# Fitting a nanobody to a loop and strand of Glr4050

An exposed protein loop poses a double chemical problem: its nonpolar side chains need shelter from water, while any backbone groups buried with them need hydrogen-bond partners. The target here, the cyanobacterial protein Glr4050, presents such a loop beside a short strand.

Target sequence: MRFDPSVGSEIQKTRPALIVSATPFNGRTKLTMLPLTSREPNNPKMLSVLVAVEPSLQNGLKQKSYVIGIDPATFDKQRLVQYLGQLEADPLRRVQRILQLYLGLGP

Starting nanobody: QVQLVESGGGLVQAGGSLRLSCAASGIPSSNLRGGWYRQAPGKERELVAGINGFGSSTYYADSVKGRFTISRDNAKNTVYLQMNSLKPEDTAVYYCAAVIPTRSGKNYWGQGTQVTVSS

Predicted structure:
Amino acid sequence: MRFDPSVGSEIQKTRPALIVSATPFNGRTKLTMLPLTSREPNNPKMLSVLVAVEPSLQNGLKQKSYVIGIDPATFDKQRLVQYLGQLEADPLRRVQRILQLYLGLGP
Amino acid sequence: QVQLVESGGGLVQAGGSLRLSCAASGIPSSNLRGGWYRQAPGKERELVAGINGFGSSTYYADSVKGRFTISRDNAKNTVYLQMNSLKPEDTAVYYCAAVIPTRSGKNYWGQGTQVTVSS
Repeated sequence: MRFDPSVGSEIQKTRPALIVSATPFNGRTKLTMLPLTSREPNNPKMLSVLVAVEPSLQNGLKQKSYVIGIDPATFDKQRLVQYLGQLEADPLRRVQRILQLYLGLGP
Repeated sequence: QVQLVESGGGLVQAGGSLRLSCAASGIPSSNLRGGWYRQAPGKERELVAGINGFGSSTYYADSVKGRFTISRDNAKNTVYLQMNSLKPEDTAVYYCAAVIPTRSGKNYWGQGTQVTVSS
């Protein structure tokens, strides 16, 4: 199954989002995304469900960010107004594992 | 094939300046992001500065904002990093990098150039 780990900015440009829905389903008007935050959490429970991502040429992030692995949401793709880049494979695998566990899906 | 060649590194006293150059050959398109990473001994490689293919958008790490300036000369396929007000903490191997920002895009790296800032 192919994935498009694109990072984009939402229409408000307040924080990035990571596309986590599989490529075959992304031809619809809607995408499933995870939010990113630049705020380092001080809540220990949140630390276990975040994936830290450093800025890179590949991902296009402007600052250290954290993918929130337990907040999937499905929105109209028009909410993404800017393509930022692609999340690297290692952090993507960590994100996908957190989401898999959150949704109660087995290996 | 794409080759990236860095130049301009060396030894400089704190407060001094250096200008790094990254000449690229074999570029398949002008839609490459270019930039500079650095790696100090015992540290992870970090993105220092980046510039998109059109030169209209730049990135700087917080530790270098206001001191470093990235630019590009597309006629020469060259990306520059002007480093002013250098500090001992800037001592590292600096790597030029280029990325095609697509799902199947490739990452290209230079061999690295040493920058040493003495106090």

Numbering runs sequentially along each chain, without an antibody scheme. All structures and binding effects here are model predictions, and experiments might show otherwise.

The target's loop spans P55 to K62, and its strand Q82 to Q86. Binder residues Y37, L47 and V99 gather around target L57, while binder Y59 lies against target P55 and K62. Each design is compared with the parent sequence, meaning the best one found so far.

## The loop backbone and the neighbouring strand

One would expect the design with R to F at position 33 and T to I at position 58 to bind far more weakly than the starting nanobody. No reliable pose emerges. Binder R33, in CDR1, hydrogen-bonds to the backbone of target L57 and L84, bridging loop and strand, which a phenyl ring cannot do. Binder T58 bonds to target K62 through its backbone, which isoleucine retains, so suspicion falls on position 33.

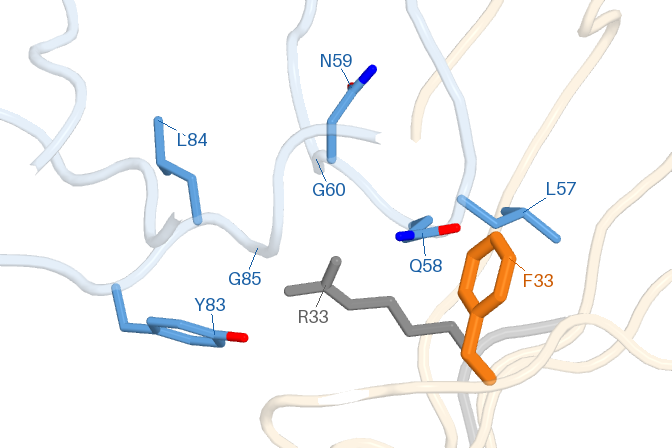
R to F at position 33, overlaid on the parent's pose near target L57 and L84, with the old side chain gray, the new one orange and target residues blue. Throughout, dashed lines are the polar contacts of just the one model drawn; only those that persist from model to model count as bonds in the text.

What P to L at position 101, T to R at position 102 and S to R at position 104 produce is tighter predicted binding. In CDR3, R102 now rests on target Y83, which threonine only grazed, and R104 just reaches target Q86. Arginine's length may help, although the credit cannot be divided. Binder position 101 gives up its backbone bond to Y83, while binder N107 and R103 let go of target Q58 and D4. This design becomes the parent sequence.

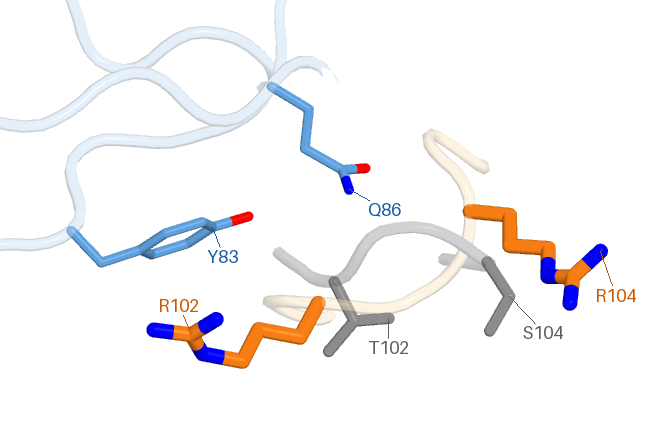
T to R at position 102 and S to R at position 104, beside target Y83 and Q86.

With R to L at both positions 33 and 102, the modelled grip on the target loosens sharply. The complex cannot be placed with confidence. Leucine cannot reproduce R33's backbone bonds and may fall short of target Y83, where R102 rested. Both substitutions are discarded.

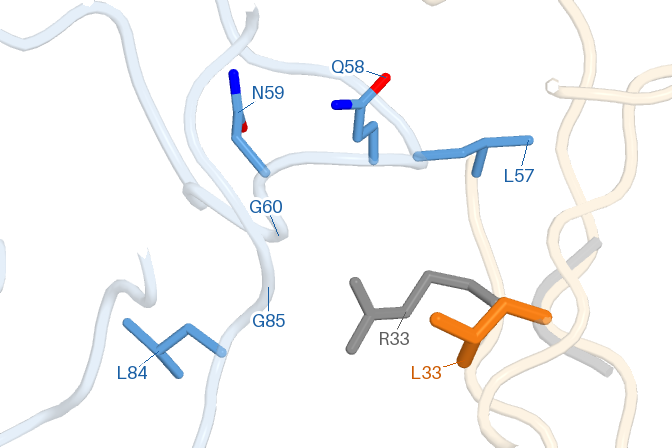
R to L at position 33, overlaid on the parent's pose near target L57 and L84.

## CDR2 and the surroundings of L57

Should the binder carry S to G at position 56 and T to I at position 58, its affinity is predicted to rise. The contacts do not explain why: position 56 has no lasting partner before or after, and I58 keeps the backbone bond to target K62. Both CDR2 substitutions enter the parent sequence. Since I58 is acceptable here, F33 looks still likelier to have caused the earlier loss.

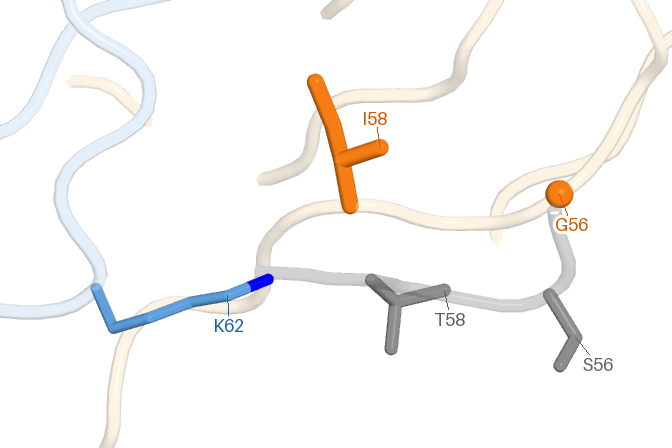
S to G at position 56 and T to I at position 58, with target K62.

When G to V at position 35 and R to H at position 103 are applied, predicted binding weakens greatly. No dependable pose remains. Binder G35 lies just within reach of target L57, so a branched side chain may crowd that spot. R103 only brushed target Q86, but its replacement could also contribute.

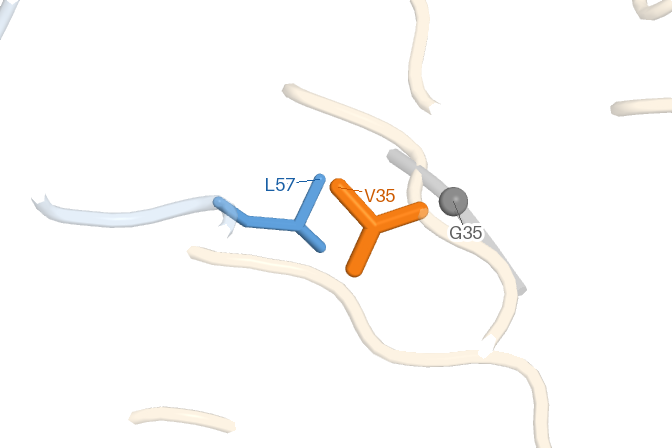
G to V at position 35, overlaid on the parent's pose beside target L57.

One would expect R to G at position 33 with R to P at position 104 to give a much weaker binder. The pose is again uncertain. Glycine removes the side chain bridging target L57 and L84. R104 has no persistent contact in the parent sequence, although proline could distort CDR3.

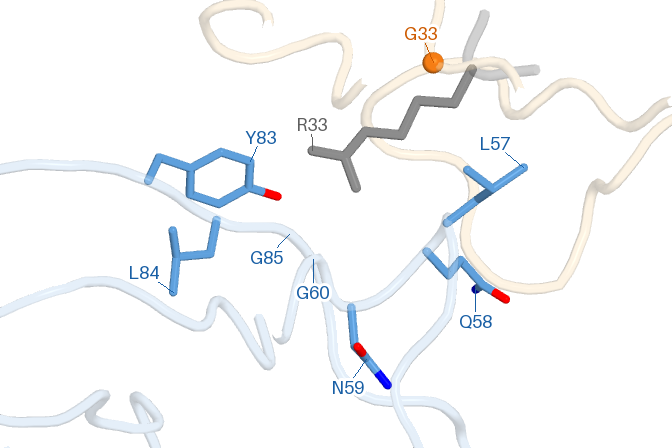
R to G at position 33, near target L57 and L84.

Combining Y to E at position 59, V to H at position 99 and G to S at position 105 produces far weaker computed binding. The model finds no convincing arrangement. Two packing residues turn more polar at once: Y59, against target P55 and K62, and V99, against target L57 and Q58. Either could matter more than G105, which only skims Q58.

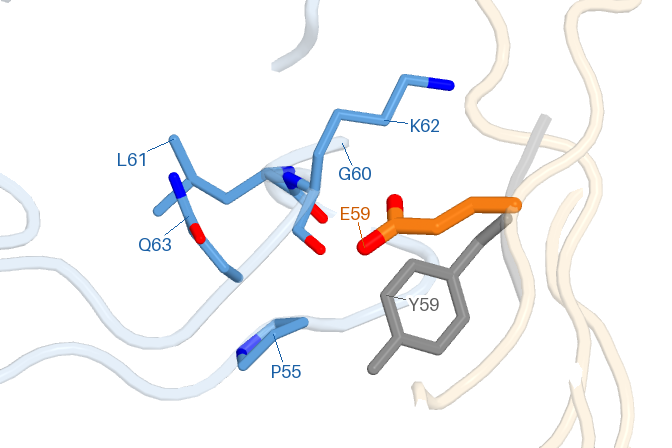
Y to E at position 59, overlaid on the parent's pose near target P55 and K62.

## The P55 and K62 patch

With Y to L at position 59 and L to F at position 101, the predicted grip loosens. F101 gains packing against target Y83, which leucine hardly reached. However, L59 holds only target K62, losing P55, and binder I58 loses its backbone bond to K62. A flat ring probably spans this patch better than a branched chain.

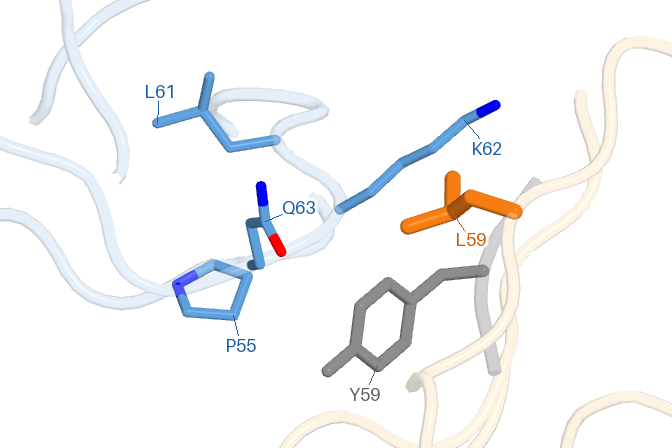
Y to L at position 59, near target P55 and K62.

Should the binder carry Y to F at position 59 and R to S at position 103, its predicted affinity holds roughly steady. Phenylalanine covers both target P55 and K62, suggesting that tyrosine's hydroxyl is dispensable. S103 brushes target Q86 as arginine did, while binder R104 approaches the similarly charged target R2. The parent sequence stays.

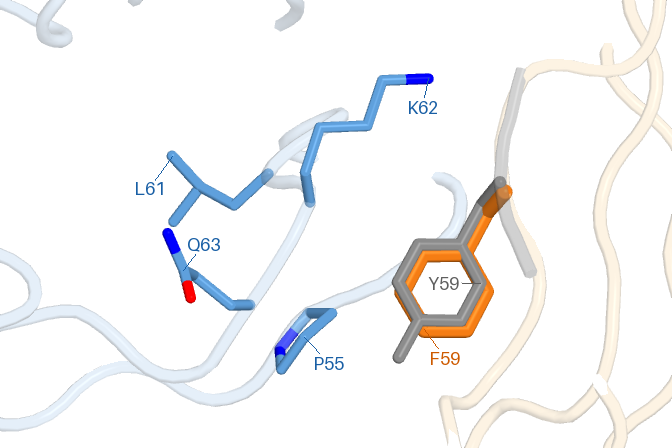
Y to F at position 59, near target P55 and K62.

When Y to P at position 59 and R to K at position 104 are applied, binding should weaken markedly in the model. Proline touches target K62 but misses P55, and I58's backbone bond disappears. K104 keeps its charge and merely grazes target Q86, making position 59 the likelier cause.

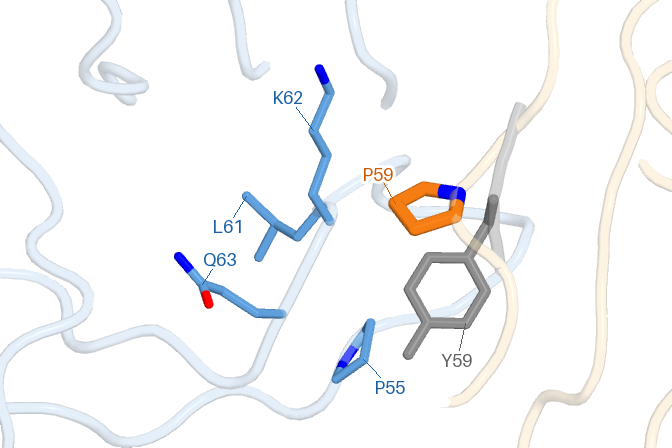
Y to P at position 59, near target P55 and K62.

One would expect the design with Y to V at position 59, R to W at position 104 and G to K at position 105 to bind far more weakly. Valine also misses target P55, I58's bond is lost, and binder V99 leaves target Q58. The larger CDR3 side chains offer little in return: W104 finds no regular partner, and K105 only skims Q58.

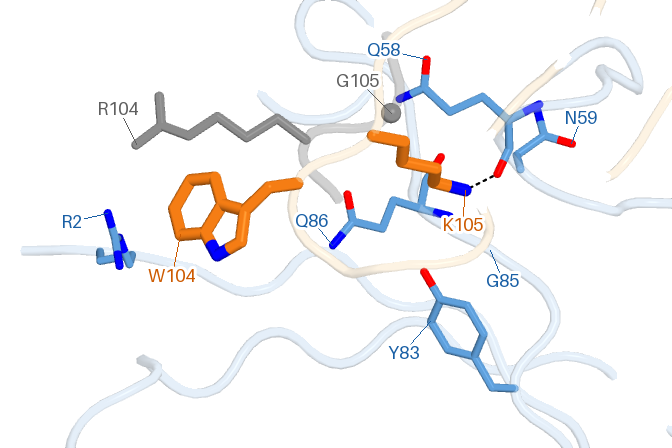
R to W at position 104 and G to K at position 105 near target Q58 and Q86, with the parent overlaid on the new pose.

What Y to L at position 59 and L to T at position 101 produce is much weaker predicted binding. L59 meets target G60 and K62 but not P55, and I58's bond is again absent. This design differs from the earlier L59 design only at position 101 and fares worse, plausibly because threonine scarcely reaches target Y83, where phenylalanine packed.

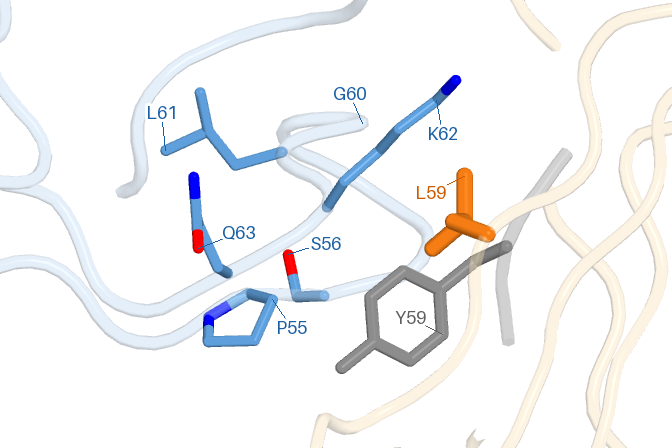
Y to L at position 59, near target P55, G60 and K62.

## Around L57, Q58 and Q86

With G to P at both positions 50 and 105, the modelled grip neither tightens nor loosens appreciably. P50 brushes target L57 as glycine did, while P105 settles against target Q58 and Q86. Binder R33 and L101 gain contacts with Q58, and R102 gains a backbone bond to Q86. These gains may be offset by Y59 leaving target P55 and I58 losing its bond to K62. Neither proline is retained.

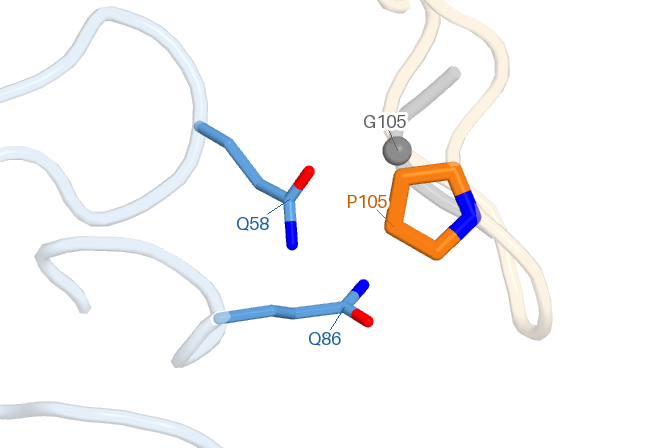
G to P at position 105 beside target Q58 and Q86, with the parent overlaid on the new pose.

Should the binder carry G to L at position 35 and A to M at position 97, its predicted affinity falls steeply. No trustworthy pose is found. Both original residues are small and sit at the edge of target L57, so the added bulk probably takes space that this leucine needs.

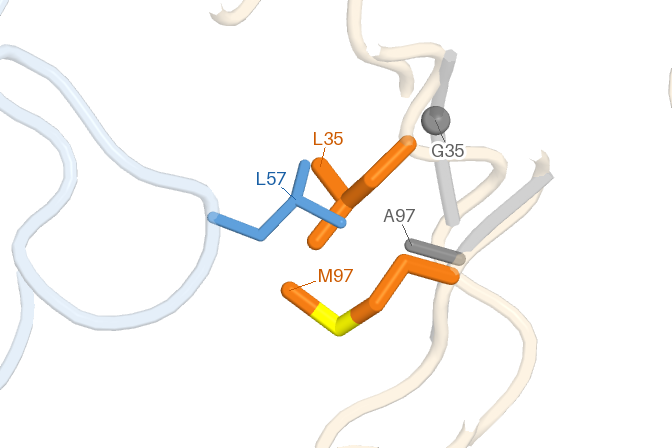
G to L at position 35 and A to M at position 97, overlaid on the parent's pose beside target L57.

When R to I at position 33 and Y to I at position 59 are applied, computed binding weakens drastically. The pose is unresolved. Isoleucine supplies neither R33's bonds to the target backbone nor the ring that Y59 lays across target P55 and K62, and either loss might suffice.

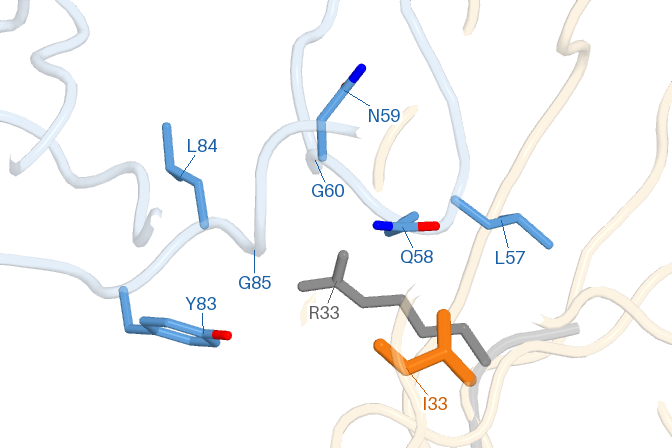
R to I at position 33, near target L57 and L84.

One would expect the design with G to E at position 34 and G to A at position 105 to bind more tightly. E34, like glycine, only grazes target L57. A105 packs against target Q58 and makes a backbone hydrogen bond to target Q86. In the binder, L101 and R102 also engage Q86, and N107 regains its bond to Q58, although I58's bond to K62 is lost. Alanine may steady CDR3 by limiting its flexibility, but neither substitution is tested alone. Both are kept.

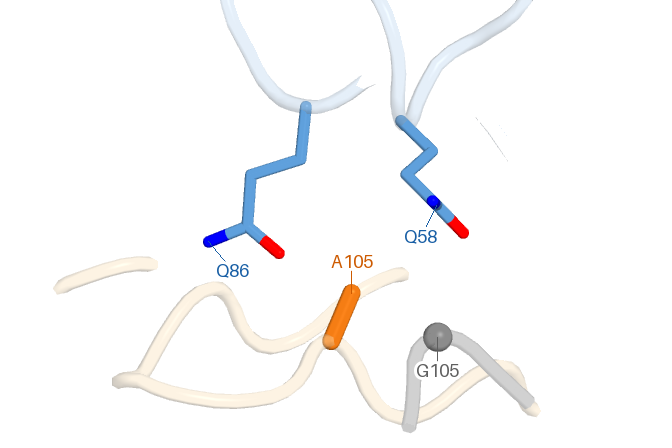
G to A at position 105, beside target Q58 and Q86.

## What the target asks of a binder

This last design is the best overall, predicted to bind far better than the starting nanobody, with moderate confidence in its interface. It carries E34, G56, I58, L101, R102, R104 and A105.

Final sequence: QVQLVESGGGLVQAGGSLRLSCAASGIPSSNLREGWYRQAPGKERELVAGINGFGGSIYYADSVKGRFTISRDNAKNTVYLQMNSLKPEDTAVYYCAAVILRRRAKNYWGQGTQVTVSS

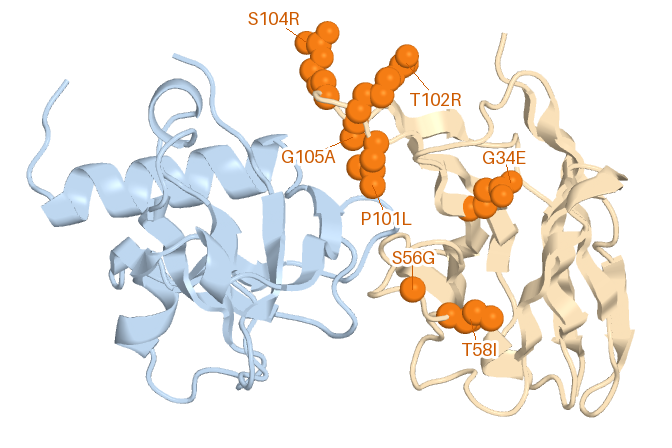
The final complex, with the target pale blue, the binder pale orange and side chains that differ from the start as orange spheres.

The predictions favor surrounding target L57 with binder Y37, L47 and V99, while R33 bonds to the backbone of target L57, Q58 and L84. Every design replacing that arginine fares far worse, though always with a second substitution. Nearby binder positions 35 and 97 appear best kept small.

For target P55 and K62, they favor tyrosine or phenylalanine at binder position 59, with the unchanged F54 also covering the loop. The backbone bond from binder position 58 appears expendable.

At target Q58 and Q86, they favor a closely fitted CDR3, with L101 packing, R102 and N107 hydrogen-bonding, and a compact A105 doing both. Binder R103 ends up near target R2, so more positive charge there deserves caution. The main things to avoid are losing R33, crowding target L57 and removing the aromatic ring at binder position 59.